# Tuning an antibody Fv against a Streptomyces acyl carrier protein

The target, an acyl carrier protein from Streptomyces: MTYHELTEMLATRFGVARDRMRPEATFTDVGLESLAVAELSVIVSEHTEGDTELLPSMSLASAAAAC

The starting Fv: VH: QVQLVQSGSELKKPGASVKVSCKASGYTSTRYLIHWVRQAPGQGLEWMGWINTNTGEPTYADDFKGRFVFSLDTSVSTAYLQISSLKAEDTAVYYCARSRVGSNIFRYWGQGTLVTVSS VL: DIVMTQSPLSLPVTPGEPASISCKSSQSVLIPRFNINGLAWYLQKPGQSPQLLIYWADERRSGVPDRFSGSGSGTDFTLKISRVEAEDVGVYYCKQSYSGIAFGQGTKLEIK

Backbone model:
């Protein structure tokens, strides 16, 4: 999954403001708590047809690369 | 690559029991649900419930609380549907299907198992 | 319980022409937190198991032709086929997964 694909999903599905997102920001930095990140993991896994587990401490760049 | 293979067709008399198997292959994760779906002859699809492959906990649709039992044998990646006290109205094709926990999107389906209940 | 109602139940089409199938739920199936509808479309071709076409109301499964599209939100959903082909024959089901799981009655698409 590309960084752009991830940020589009965060903006459109999770209401994350686009101007708060940057590659080094964590999910916590952009306002997502642990439950929201767990729910994002399911949504990303459906989109990629994979088995991704995301954590609040991951940067957006690291998360996109993990997908 | 994920494949669900079901056991073969069954011909039963009223009052008997049947056990349909659904073997999963092509993955190692246990974070999925196995759903059971009934299709009576010439009829639509009817969701019966699921079993959580991680916890073994079944959930039944209201109309299937009773004679229908879901179980697992994780050592062979197989889910089971058991129907007791069979009735003629149980005649149907029974499908297994798989979804992720929390999404309920049925991406993979077994081939179906015809159970015929006839005097 | 959420009841899913499809229309039409029978849909004869000429090859190359468009087709449209309606699915209406008795309650909203929108998950507001994620702006996701718990609504999917399946095709059961003659003699086959159902297969997933569209999930979240409008997301095509990988490998599904782009002549298939889904739309709608809340209670009113539509599956469209822009140009019907012979291989599209079968029964189309919508399914909600917002509260429990329920299928629509099915729409039988036939070539006339």

The site is a largely helical, acidic face of the target. VH loop CDR-H3 meets target Glu46, Glu49 and Asp51, while VL loops CDR-L1 and CDR-L2 cover target Arg13, Phe14, Glu39 and Ile43.

All structures and binding effects here are computed and would need confirming by experiment. Numbering is sequential along each chain, and binder residues are marked VH or VL. Each mutant is built on and compared with the baseline, the best design so far.

## CDR-H3 and the acidic patch

The thing to know about VH arginine 100 to tyrosine is that it weakens the predicted interaction. The arginine forms salt bridges with target Glu46 and Asp51 and hydrogen bonds to the backbone of Ser45 and Gly50. With tyrosine, the complex cannot be placed reliably, plausibly because a neutral ring cannot balance those carboxylates. The baseline stays.

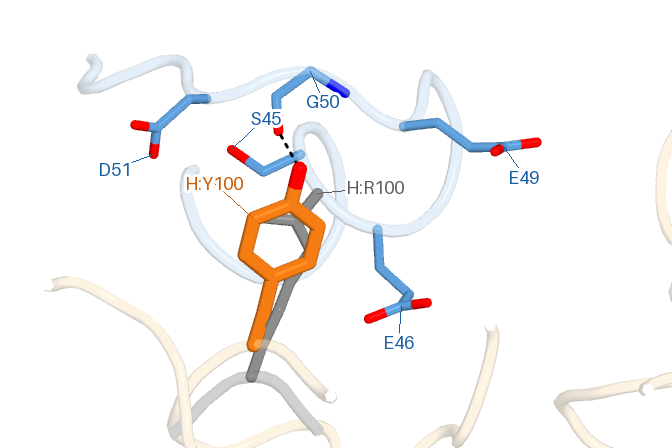
VH arginine 100 to tyrosine near target Glu46 and Asp51, with the old side chain gray, the new one orange and target residues blue. Only one of the repeated predictions is pictured each time, with dashes for its possible hydrogen bonds; the text follows the consensus of the predictions, so the two can differ.

## The VL loops along the helices

Our model estimates that VL phenylalanine 34 to isoleucine boosts binding. Both side chains rest against target Phe14, Glu39 and Ile43, so the contacts alone don't explain the gain. Perhaps a compact hydrophobic group fits more easily. This becomes the baseline.

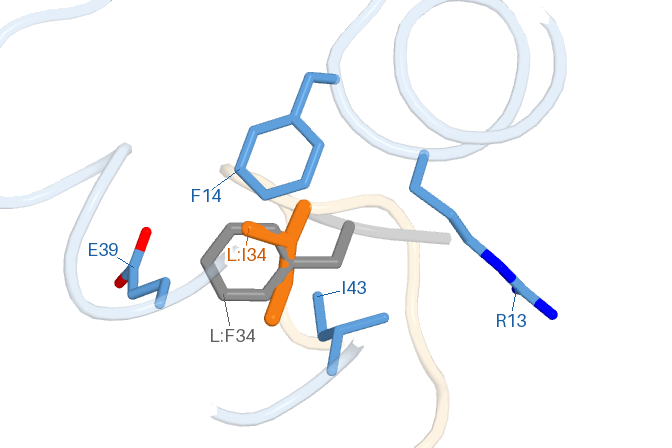
VL phenylalanine 34 to isoleucine beside target Phe14, Glu39 and Ile43.

With VL tryptophan 56 to glutamate, glutamate 59 to tyrosine and arginine 61 to lysine in place, the Fv is predicted to bind more tightly. VL Trp56 lay against target Ile43 and Glu46, whereas the glutamate hydrogen bonds to His47. VL Tyr59 gives up a salt bridge with target Arg13 to lean on His47, and VL Lys61 only grazes Glu49.

The unchanged VL Tyr55 also joins in, touching target Glu46 and His47 and bonding to the Glu46 backbone. Gathering around the histidine probably helps, though no single replacement can take the credit. All three carry forward.

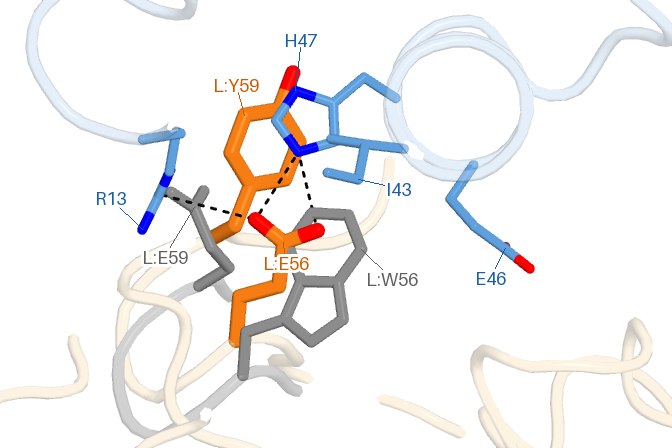
VL tryptophan 56 to glutamate and glutamate 59 to tyrosine, with target Arg13, Ile43, Glu46 and His47.

## Both ends of the site

The modeled complex suggests that VH arginine 100 to tyrosine with VL tyrosine 59 to glutamate loosens binding. VL Glu59 regains target Arg13 and still touches His47. VH Tyr100 lies along target Val42, Ser45 and Glu46 but forms no salt bridges, and VH Tyr32 loses its hydrogen bond to Asp51. The ring fits, so the missing charge is a likely cost. The baseline holds.

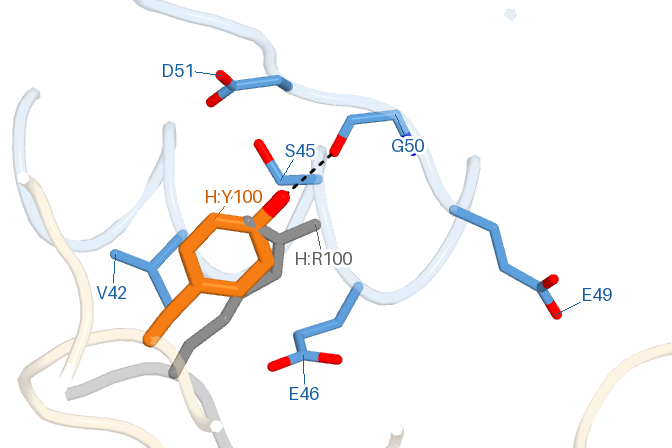
VH arginine 100 to tyrosine among target Val42, Ser45, Glu46 and Asp51.

Next come VH asparagine 104 to tyrosine and VL isoleucine 36 to methionine. This mutant is expected to bind more strongly than the baseline. VH position 104 has no lasting target contact either way, and VL Met36 touches target Arg13 and Ile43 just as isoleucine did. Flexible methionine may settle better there, but the contacts leave the gain unexplained. Both are kept.

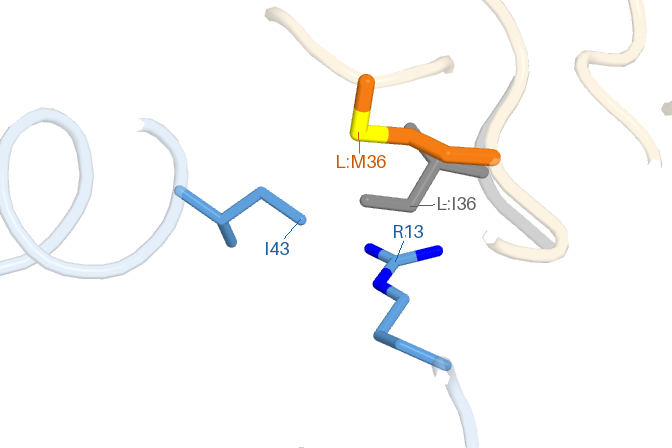
VL isoleucine 36 to methionine beside target Arg13 and Ile43.

## CDR-L1 and its neighbors

Grafting VL arginine 33 to glutamine and serine 62 to alanine onto the baseline greatly loosens its predicted grip. In the baseline, VL Arg33 pairs with target Glu33 and Glu39 and lies across Leu35 and Ala36. The shorter, neutral glutamine merely brushes target Arg13, and VL Asn35 and Tyr55 lose backbone hydrogen bonds. VL position 62 stays peripheral, making the arginine the likelier loss. Neither replacement is kept.

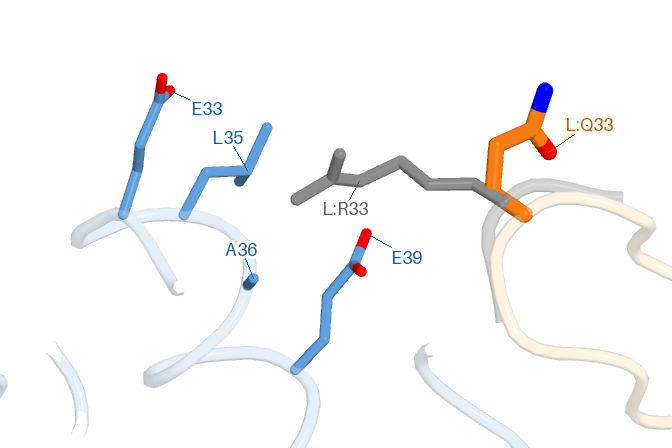
VL arginine 33 to glutamine with target Glu33, Leu35, Ala36 and Glu39.

The thing to know about VH arginine 31 to histidine, together with VL isoleucine 34 to tryptophan and methionine 36 to tyrosine, is that the modeled interaction weakens. VL Trp34 adds contact with target Ala36 and a hydrogen bond to Glu39, but VL Tyr36 loses Arg13, and VL Arg33 loses its bridge to Glu33. VH position 31 had only grazed target Glu53. The large rings may crowd CDR-L1, and the mutant is dropped.

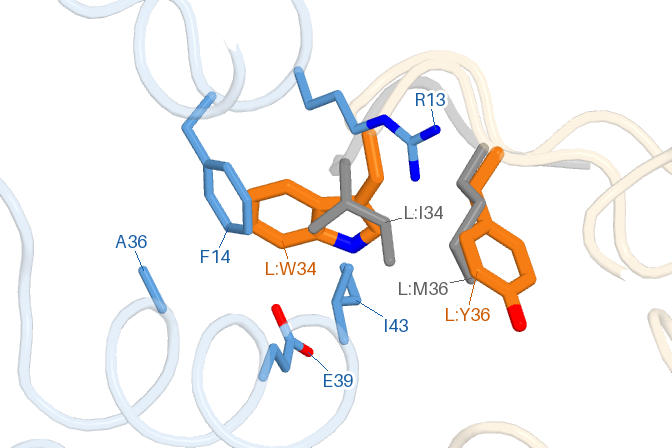
VL isoleucine 34 to tryptophan and methionine 36 to tyrosine, with target Arg13, Phe14, Glu39 and Ile43.

Our model estimates that VL asparagine 35 to aspartate diminishes binding, so the baseline stands. The asparagine hydrogen bonds to the backbone of target Thr12 and, through its own backbone, to Arg13. Aspartate hardly reaches Arg13 despite the opposite charge. Its side chain cannot donate a hydrogen bond, which probably costs it the hold on Thr12.

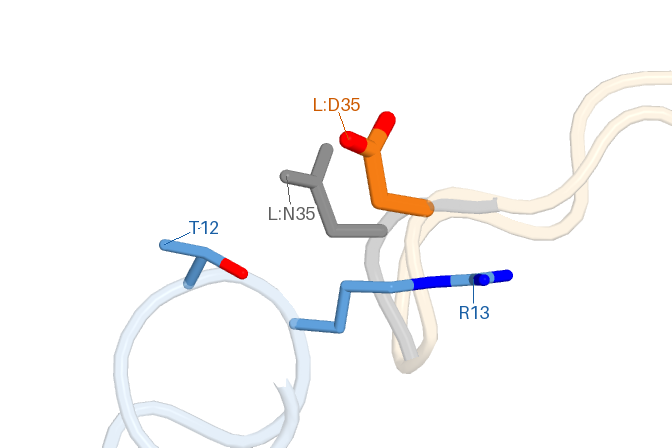
VL asparagine 35 to aspartate beside target Thr12 and Arg13.

## Across the VH and VL footprint

With VH arginine 100 to tyrosine, VL isoleucine 34 to phenylalanine and VL tyrosine 59 to glutamate, the Fv is predicted to bind more loosely. VH Tyr100 hydrogen bonds to target Asp51 but again lacks the salt bridges, even as VH Arg31 picks one up. VL Phe34 touches more of the target, and VL Glu59 touches only His47. Broader contact apparently doesn't compensate, and the baseline is unchanged.

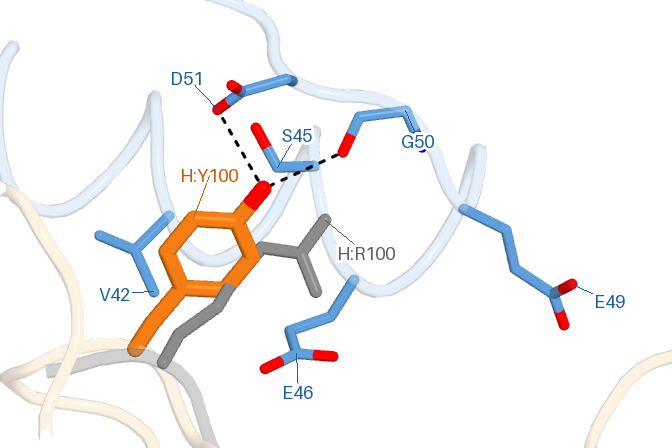
VH arginine 100 to tyrosine near target Val42, Glu46, Gly50 and Asp51.

The modeled complex suggests that VH tyrosine 32 to histidine, VH isoleucine 105 to glutamate and VL glutamate 56 to phenylalanine together loosen binding sharply. No dependable arrangement emerges, so any explanation rests on the old contacts. VH Tyr32 bonded to target Asp51, and VL Glu56 engaged both Arg13 and His47. VH Ile105 sat against target Glu46, which could repel a glutamate. None is kept.

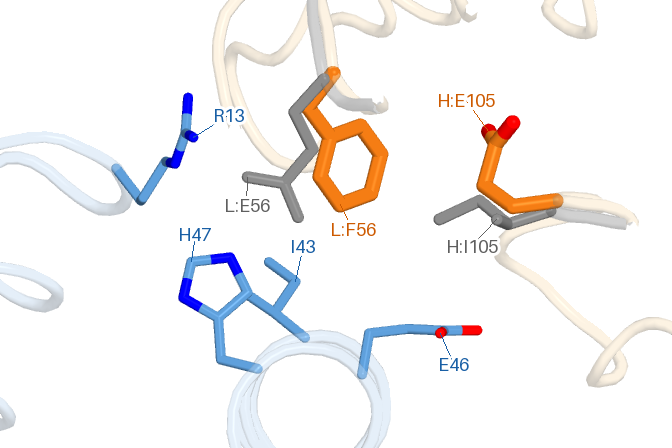
VL glutamate 56 to phenylalanine and VH isoleucine 105 to glutamate, laid onto the baseline pose with target Arg13, Glu46 and His47.

Now take VL asparagine 35 to serine, tyrosine 55 to alanine and tyrosine 59 to tryptophan. This mutant is computed to bind more weakly and is set aside. VL Trp59 adds a hydrogen bond to target His47, but VL Ala55 loses Glu46 and His47, and VL Ser35 only skims Thr12 and Arg13. Both smaller side chains seem too short for the job.

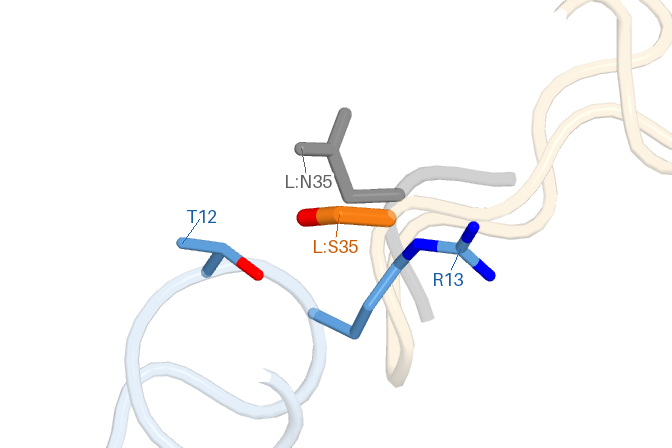
VL asparagine 35 to serine next to target Thr12 and Arg13.

## CDR-H2 and the periphery

Grafting VH threonine 53 to valine and asparagine 54 to aspartate onto the baseline leaves its predicted grip about the same, so the baseline is retained. Neither position has steady contact with the target. VL Arg33 loses its bridge to target Glu33 here too, so that loss alone need not be costly.

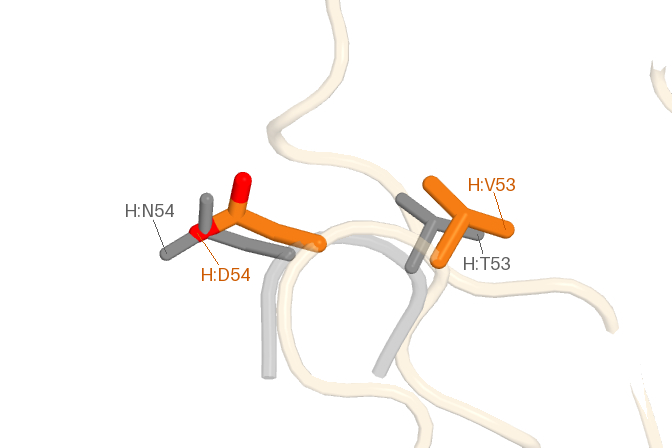
VH threonine 53 to valine and asparagine 54 to aspartate, with no target residue close enough to draw.

The thing to know about VH asparagine 54 to aspartate with VL isoleucine 31 to leucine is that the pair weakens the predicted interaction. Neither sits against the target, yet VL Asn35 loses its backbone bond to target Arg13. Since the aspartate was tolerated in the previous mutant, the leucine may be shifting CDR-L1. The pair is dropped.

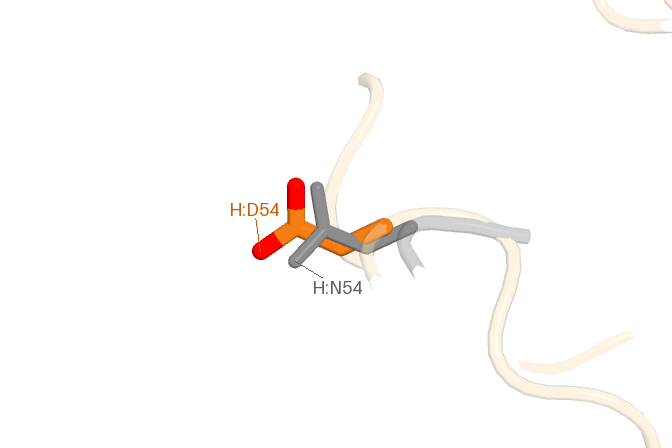
VH asparagine 54 to aspartate, with no target residue within drawing range.

## CDR-H3 and its VL partners

Our model estimates that VH serine 103 to asparagine with VL asparagine 35 to tyrosine greatly diminishes binding. VH Asn103 keeps the hydrogen bond to target Glu46 and touches Val42. VL Tyr35 rests on target Arg13 without the asparagine's hydrogen bonds, and VL Met36 loses Arg13. That points toward the tyrosine, without isolating it. The baseline stays.

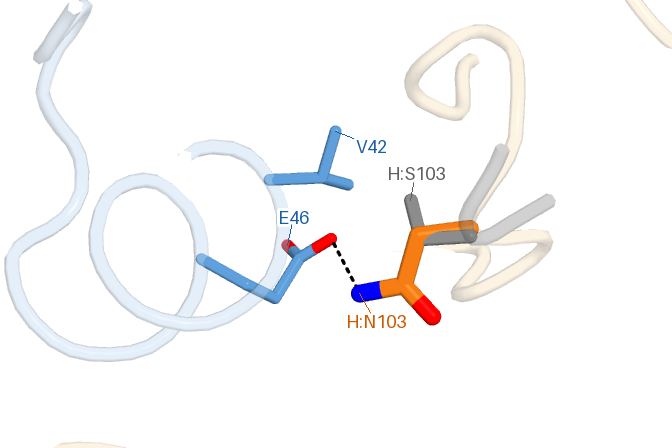
VH serine 103 to asparagine beside target Val42 and Glu46.

With VH arginine 100 to leucine and VL arginine 33 to lysine, the Fv is expected to bind more loosely. VH Leu100 retains only nonpolar contact with target Glu46. VL Lys33 still pairs with Glu39 but loses Glu33, Leu35 and Ala36, and VL Asn35 loses its hydrogen bonds. Arginine's broad, charged tip probably suits both places better, and both arginines remain.

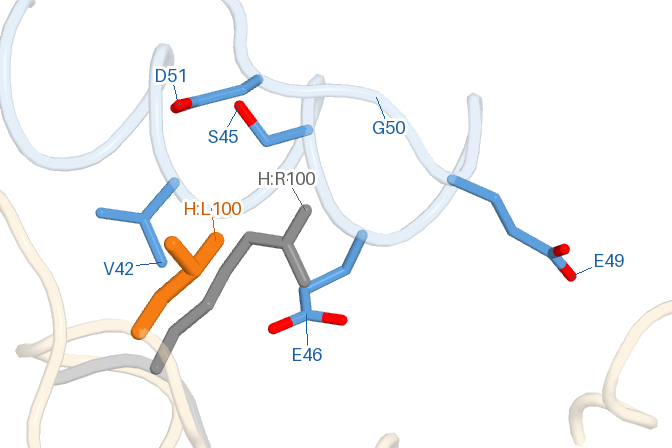
VH arginine 100 to leucine near target Ser45, Glu46, Gly50 and Asp51.

The modeled complex suggests that VH isoleucine 105 to arginine with VL tyrosine 55 to histidine loosens binding severely, leaving no trustworthy placement. Both original residues sat against target Glu46. Arginine offers a complementary charge but may not fit, and histidine may miss the tyrosine's backbone bond. Neither is kept.

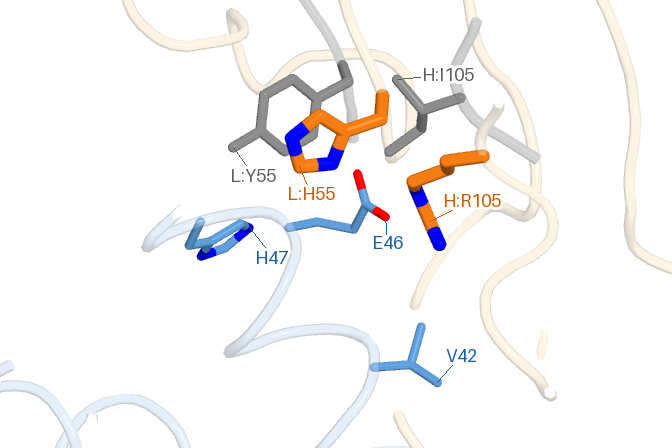
VL tyrosine 55 to histidine and VH isoleucine 105 to arginine, with target Val42, Glu46 and His47.

## The whole interface

The best design combines VH Tyr104 with VL Ile34, Met36, Glu56, Tyr59 and Lys61. It is predicted to bind far better than the start, with moderate confidence in the modeled interface.

Its sequence: VH: QVQLVQSGSELKKPGASVKVSCKASGYTSTRYLIHWVRQAPGQGLEWMGWINTNTGEPTYADDFKGRFVFSLDTSVSTAYLQISSLKAEDTAVYYCARSRVGSYIFRYWGQGTLVTVSS VL: DIVMTQSPLSLPVTPGEPASISCKSSQSVLIPRINMNGLAWYLQKPGQSPQLLIYEADYRKSGVPDRFSGSGSGTDFTLKISRVEAEDVGVYYCKQSYSGIAFGQGTKLEIK

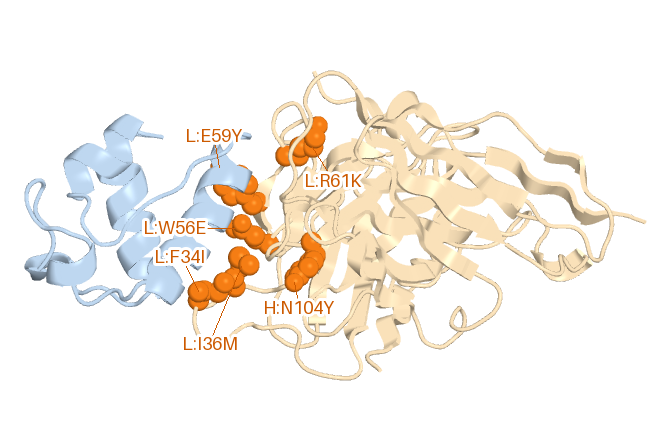
The final complex, with the target pale blue, the binder pale orange and side chains that differ from the start as orange spheres.

The predictions favor arginines facing the target's acidic patches: VH Arg100 at Glu46 and Asp51, VH Arg107 (never varied) at Glu46 and Glu49, and VL Arg33 at Glu39. They favor nonaromatic hydrophobes at VL 34 and 36, over target Phe14 and Ile43, with VL Asn35 between them bonding to Thr12 and Arg13. Around target Glu46 and His47, they favor VH Ile105 and VL Tyr55, Glu56 and Tyr59.

They disfavor neutral replacements at VH 100 or VL 33, bulky rings in CDR-L1, replacing VL Asn35 or Tyr55, and either charge at VH 105. Much of that evidence comes from combined replacements, so the case is most direct for VH Arg100, VL Ile34 and VL Asn35, each tested alone.